The site on this helix-turn-helix domain from Pseudomonadota mixes hydrophobic and aromatic side chains with glutamates, arginines and glutamines, mostly on helices. A nanobody must cover the greasy parts while compensating any polar group it strips of water. Every structure and change in binding described here is calculated, not measured.

Target: MIAGREVISSIEALMQARTLYRDANLTLGRLARRAGIPARQISGAINRTTGKNVSQYVNEFRIAEACQLLQSTDKPVAAIMFEAGFQTKSNFNREFRRVTGLSPVEWRQQKSGAA

Starting nanobody: QVQLQESGGGLVQAGGSLRLSCAASERLFIAYTVGWFRQGPGKEREFAAAIRWPRGSTYYADSVKGRFTISRDNDKNTVYLQMNSLKPDDTAVYYCAAVFSLRLKNVYRPEDYDYWGQGTQVTVSS

Here is the predicted structure of the unmutated complex.
Amino acid sequence: MIAGREVISSIEALMQARTLYRDANLTLGRLARRAGIPARQISGAINRTTGKNVSQYVNEFRIAEACQLLQSTDKPVAAIMFEAGFQTKSNFNREFRRVTGLSPVEWRQQKSGAA
Amino acid sequence: QVQLQESGGGLVQAGGSLRLSCAASERLFIAYTVGWFRQGPGKEREFAAAIRWPRGSTYYADSVKGRFTISRDNDKNTVYLQMNSLKPDDTAVYYCAAVFSLRLKNVYRPEDYDYWGQGTQVTVSS
């Protein structure tokens, strides 16, 4: 559907402005209500434009925030995990490696070389 | 929305160097692909360089490879373009552009970038 890019832009705006990804209980249904867009249109647009399911898409925002916190603070990794919207260490570590190719500790360590 | 501010332009002699900066204030800027585009007098805007998240992959136009280096300082929410061995043909307005990396389809296309700075002038004298 041509509206797919406009759907994605609306969802991205909500993620940026309202940080919906931080809600560990966020569901496609809740996202649809907040966006005012039918759930099927959201899932279809995400898959068409990114090749990902809704869970993977939301987790990429969560991992982006975790990456930022790992580099900009000295907070414990577990605190960052929960702050970014993950409920379990196993899910966080799996998704972190899927998105970045590194562990959270490895990501934090490379910060010194980038600065 | 993302607001981008370029700085570091100016007048420089051929063979000289400049470093451009693109600073942002928005949440999660670390996860944006940032590109530099340039527009010379009477020319269309063209790609110069880009840097992607999360792996930091860098991309360069053939005309600037080996002379320009793009880098990112995530603590400062800033992307840099180091321009060395400058030539008169590098004279242009340089624009910083950004798009959330998850949505980027073609790193080289200006149309795929959602947010743009005002531009900074680079003039290379012979």

Numbering runs sequentially along each chain, without an antibody scheme. All substitutions are in the nanobody, and each mutant is made from, and compared with, the best so far, called the working design.

## Mutant 1

What does Ile30Phe/Leu102Ile do to the starting nanobody? Computed binding goes up. In CDR1, Ile30 lay against target Cys67, whereas the larger Phe30 covers target Ala64 and Gln68. In CDR3, Ile102 keeps leucine's partners, target Thr50, Lys52, Tyr57 and Glu60. Neighbouring contacts shift too, and neither substitution can be credited alone. Both enter the working design.

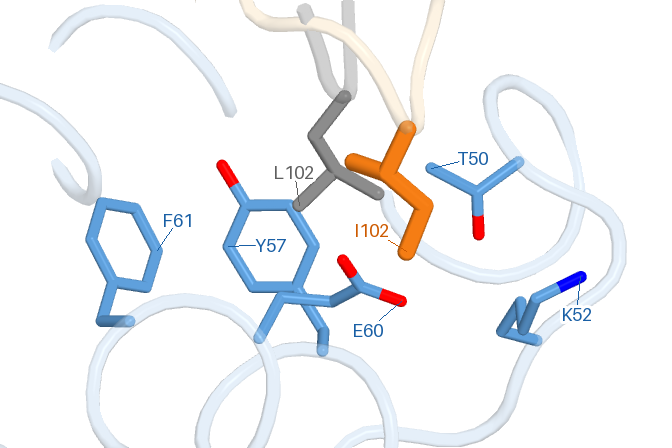
Leu102Ile beside target Thr50, Lys52, Tyr57 and Glu60, with the old side chain gray, the new one orange and target residues blue. Throughout, dashed lines are the polar contacts of just the one model drawn; the text goes by what most predictions agree on, which may be fewer bonds.

## Mutant 2

How does Phe100Ala/Tyr113Phe in CDR3 fare? Computed binding goes down sharply, and no reliable complex emerges. Phe100 rested on target Glu60 and Phe61, while Tyr113 only grazed target Arg5. Losing the ring at 100 is the likelier cause, since alanine cannot fill its space.

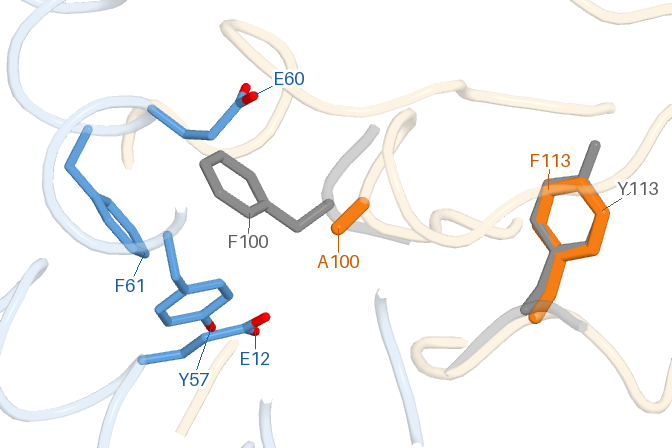
Phe100Ala/Tyr113Phe laid onto the earlier design's pose, near target Glu60 and Phe61.

## Mutant 3

What follows from Glu26His/Leu28Gly in CDR1? A large drop in computed binding, with the nanobody's placement left uncertain. Glu26 touched target Gln16, but Leu28 nestled among target Tyr21, Phe61, Ala64 and Glu65. Glycine probably empties that patch and loosens the loop, though histidine may contribute.

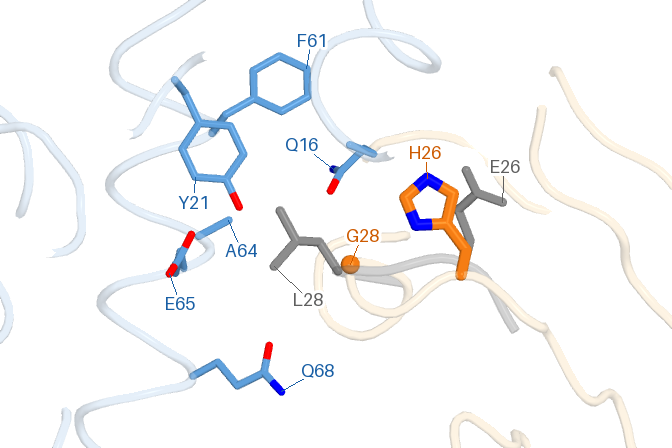
Glu26His/Leu28Gly with target Gln16, Tyr21, Phe61, Ala64 and Glu65.

## Mutant 4

What is the effect of Tyr113Arg/Asp114Leu in CDR3? Computed binding goes down. Position 113 skims target Arg5 before and after, but Asp114 formed a salt bridge with it, and Leu114 finds no lasting partner. Removing an acid and adding a base near an arginine is plausibly unfavorable. The working design stands.

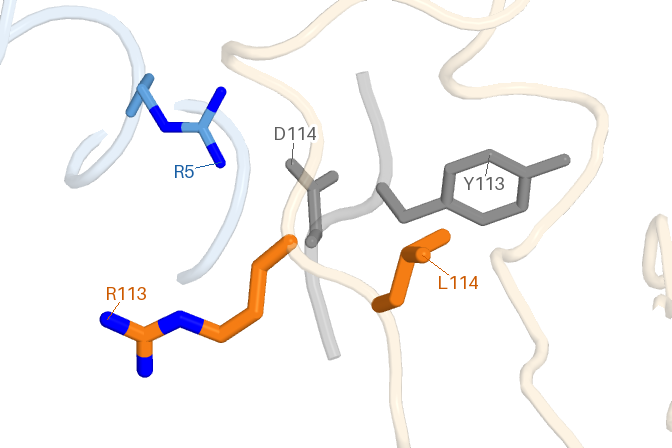
Tyr113Arg/Asp114Leu near target Arg5.

## Mutant 5

Where does Pro54Thr/Arg103Lys lead? To lower computed binding. Pro54 in CDR2 sat against target Thr100 and Trp107, whereas threonine merely brushes target Val99 and Trp107. In CDR3, Lys103 keeps arginine's contact with target Ile8 and salt bridge to Glu12, but trades target Thr50 and Tyr57 for Thr49. Either change in packing could be responsible.

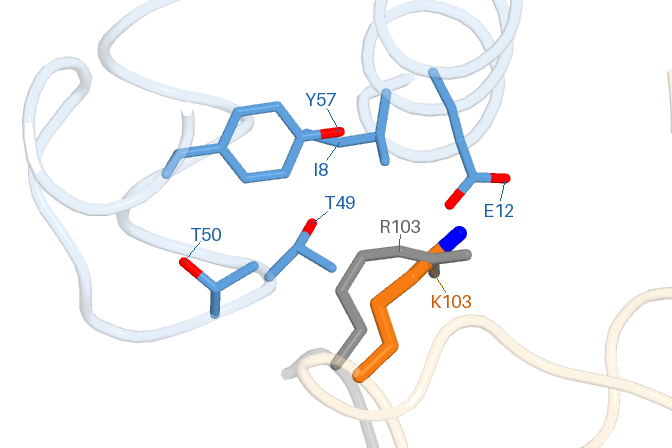
Arg103Lys with target Ile8, Glu12, Thr49, Thr50 and Tyr57.

## Mutant 6

What happens with Arg27Ile/Arg55Trp? Computed binding goes far down, leaving no trustworthy arrangement. Arg27 in CDR1 lay on target Thr19, hydrogen-bonded to Tyr21, made a backbone hydrogen bond with Gln16 and paired with Glu65, despite nearby target Arg22. Isoleucine cannot supply those polar side-chain links. Arg55 in CDR2 hardly reached target Thr100 and Gly101, but a bulky ring there may also hurt.

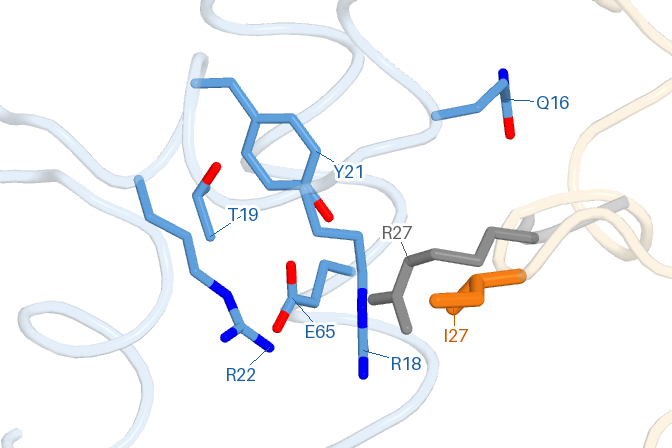
Arg27Ile with target Gln16, Thr19, Tyr21, Arg22 and Glu65.

## Mutant 7

What does Arg103Leu do by itself? Computed binding goes up greatly. Arginine touched target Ile8, Thr50 and Tyr57 and formed a salt bridge with Glu12; of these, leucine keeps only Ile8. Target Glu12 instead gains a hydrogen bond from nanobody Tyr32 and packing from Tyr115. Leucine may suit the greasy isoleucine while making room for the tyrosines, so the salt bridge proves dispensable in the model. Leu103 joins the working design.

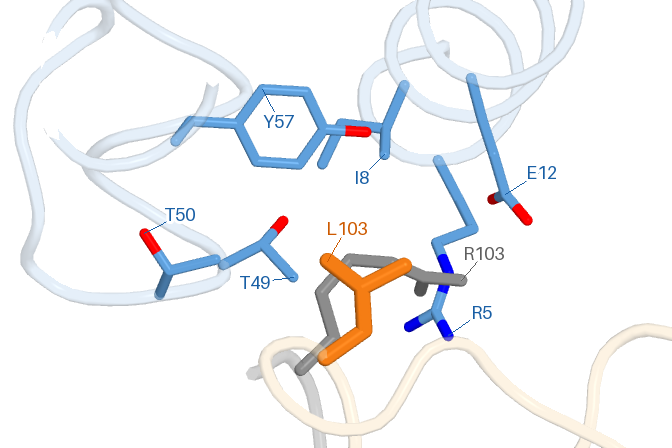
Arg103Leu with target Ile8, Glu12, Thr50 and Tyr57.

## Mutant 8

How does Pro54Val/Asp114Glu compare? Computed binding falls steeply. Val54 contacts target Val99 and Thr100 but leaves Trp107. Glu114 retains the charge yet loses the salt bridge to target Arg5, only grazing Ser9. Nanobody Leu28 also slips off target Phe61 and Ala64, suggesting that these modest substitutions together disturb the wider fit.

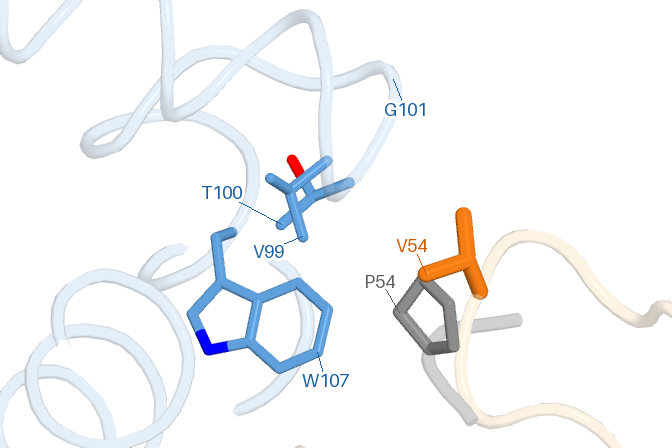
Pro54Val with target Val99, Thr100 and Trp107.

## Mutant 9

What comes of Phe30Gln? Computed binding goes up. Phenylalanine lay against target Ala64 and Gln68. Glutamine keeps the Gln68 contact and hydrogen-bonds to the backbone of Ala64, so its amide seems to match this partly polar spot better than a ring. The working design takes Gln30.

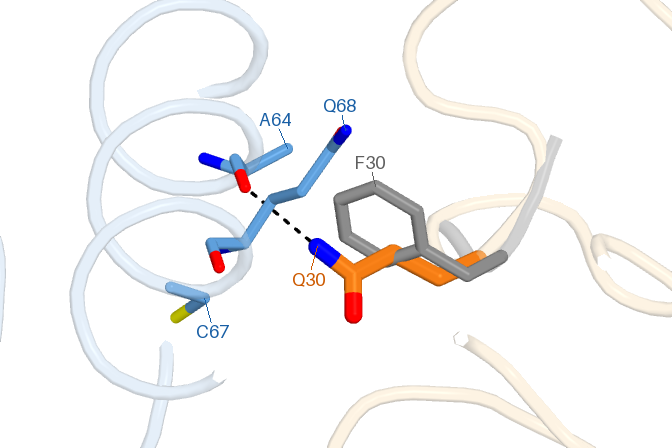
Phe30Gln with target Ala64, Cys67 and Gln68.

## Mutant 10

What does Arg27Leu/Pro54Tyr bring? A steep decline in computed binding. Leu27 gives up arginine's polar network and scarcely touches target Gln16 and Arg18. Tyr54 exchanges target Trp107 for Val99. Nanobody Leu28 loses target Tyr21 and Phe61, and Gln30 loses its hydrogen bond. New hydrogen bonds elsewhere apparently cannot repay this disruption of CDR1.

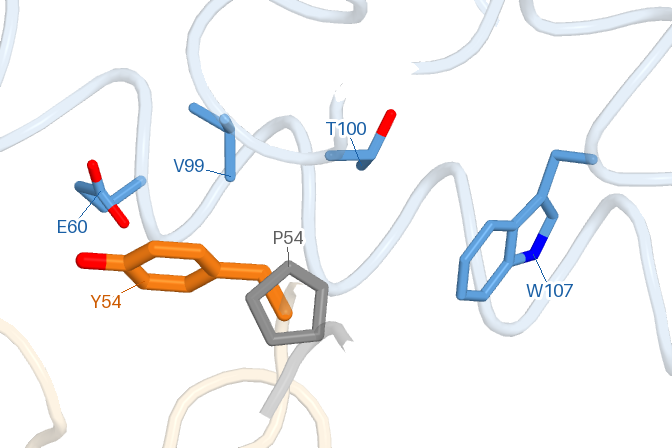
Pro54Tyr with target Val99, Thr100 and Trp107.

## Mutant 11

How does the interface respond to Phe100Met/Asp114Leu? Computed binding goes down. Met100 keeps target Tyr57 and Phe61 but swaps Glu60 for Glu12, and Leu114 leans on target Arg5 without a salt bridge. A flexible chain may fit the aromatic patch less well than a ring, though the lost charge pair could equally explain the result.

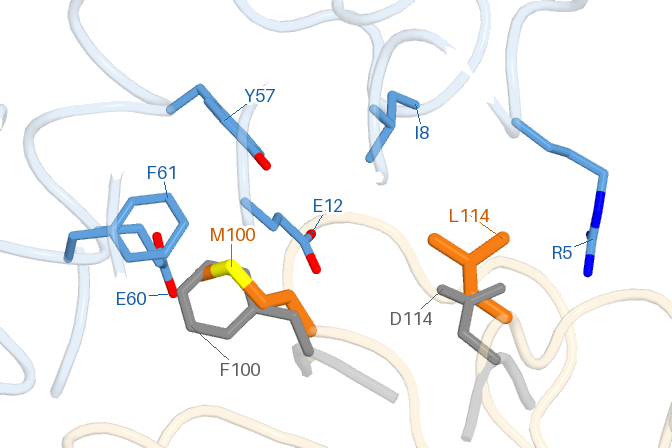
Phe100Met/Asp114Leu with target Arg5, Glu12, Tyr57, Glu60 and Phe61.

## Mutant 12

What results from Glu26Asp/Arg27Thr? Computed binding is lower. Either acid at 26 makes only glancing contact with target Gln16. Thr27 hydrogen-bonds to target Arg18 but abandons Tyr21 and Glu65, while nanobody Leu28 loses target Phe61. Threonine is probably too short, as well as uncharged, to take over from arginine.

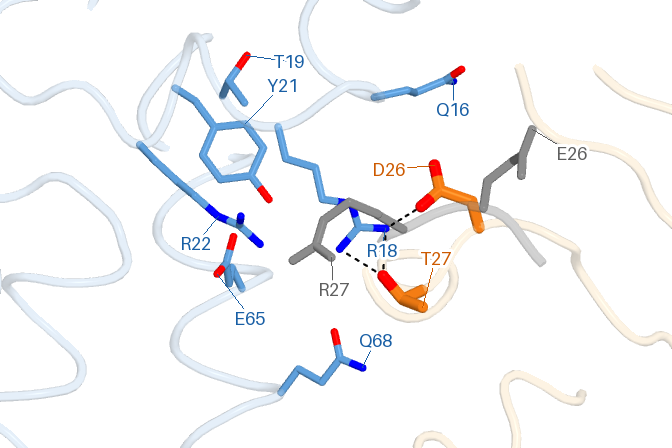
Glu26Asp/Arg27Thr with target Gln16, Arg18, Tyr21 and Glu65.

## Mutant 13

What does Arg55Tyr do alone? It sends computed binding far down. Where arginine just reached target Thr100, tyrosine lies against Thr100 and Gly101 and hydrogen-bonds to the Thr100 backbone. Meanwhile nanobody Leu28 loses target Phe61, and Arg27 approaches the like charge of target Arg18. Accommodating the ring may pull CDR1 out of place.

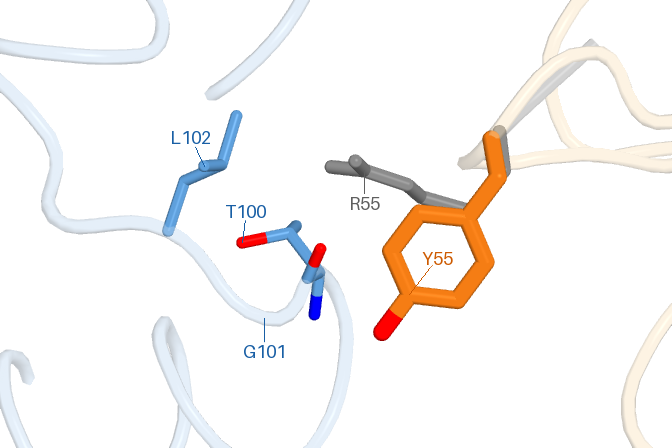
Arg55Tyr with target Thr100 and Gly101.

## Mutant 14

And Arg55Thr? Computed binding stays about level. Arginine's faint contact with target Thr100 disappears, and threonine makes no steady replacement. This suggests that arginine contributes little, and that tyrosine's cost came from its ring. The working design keeps Arg55.

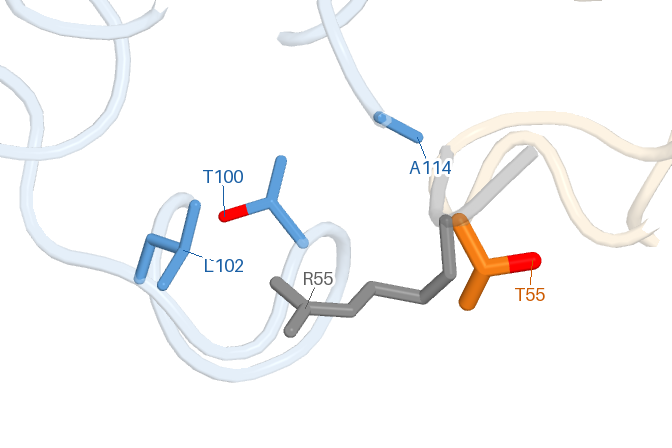
Arg55Thr near target Thr100.

## Mutant 15

How does Leu28Tyr fare? Computed binding goes down heavily. Tyrosine keeps target Tyr21 and Glu65, reaches Gln68, and hydrogen-bonds to Arg22 and Glu65, but gives up leucine's contacts with target Phe61 and Ala64. Filling that hydrophobic patch appears to matter more than adding polar bonds around it.

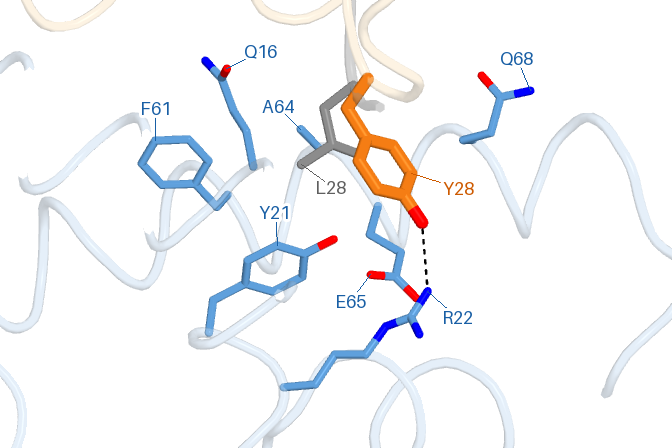
Leu28Tyr with target Tyr21, Arg22, Phe61, Ala64, Glu65 and Gln68.

## Mutant 16

What happens with Gln30Met/Pro54His? Computed binding drops sharply, and the complex cannot be modelled with confidence. Methionine lacks the amide that bonded to the backbone of target Ala64, and histidine replaces the compact ring that met target Thr100 and Trp107. Their shares of the loss cannot be separated.

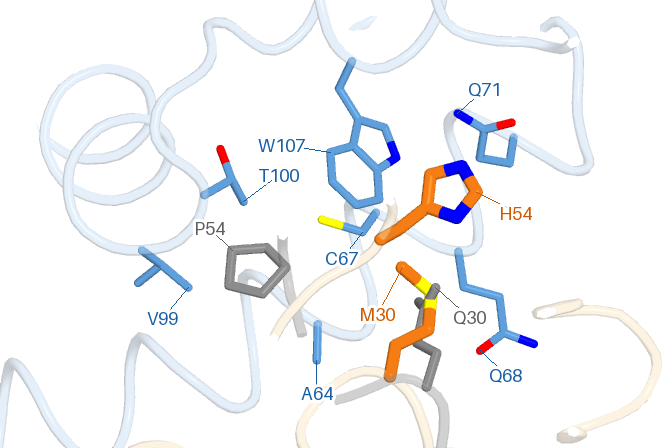
Gln30Met/Pro54His with target Ala64, Gln68, Thr100 and Trp107.

## What the target asks of a binder

The best design is mutant 9, which differs from the start by Ile30Gln/Leu102Ile/Arg103Leu. Its computed binding is far higher, and its interface is predicted with confidence.

Final nanobody: QVQLQESGGGLVQAGGSLRLSCAASERLFQAYTVGWFRQGPGKEREFAAAIRWPRGSTYYADSVKGRFTISRDNDKNTVYLQMNSLKPDDTAVYYCAAVFSILLKNVYRPEDYDYWGQGTQVTVSS

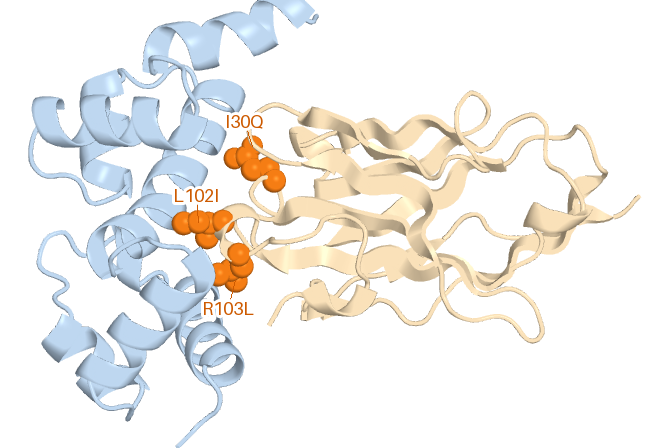
The final complex, with the target pale blue, the nanobody pale orange and side chains that differ from the start as orange spheres.

The predictions favor a hydrophobic framework of contacts: nanobody Leu28 and Phe100 around target Phe61, Trp53 and Pro54 across target Val99, Thr100 and Trp107, Ile102 by target Tyr57, and Leu103 on target Ile8. They also favor well-placed polar groups: nanobody Arg27 reaching target Tyr21 and Glu65, Gln30 bonding to the target backbone, Asp114 paired with target Arg5, and Tyr32 and Tyr115 attending target Glu12. The preferences at 27, 54, 100, 102 and 114 are less certain, since these positions changed only in pairs.

The predictions argue against tyrosine at 28 or 55, a long positive side chain at 103, and any added contact that comes at the price of Leu28's seat on target Phe61.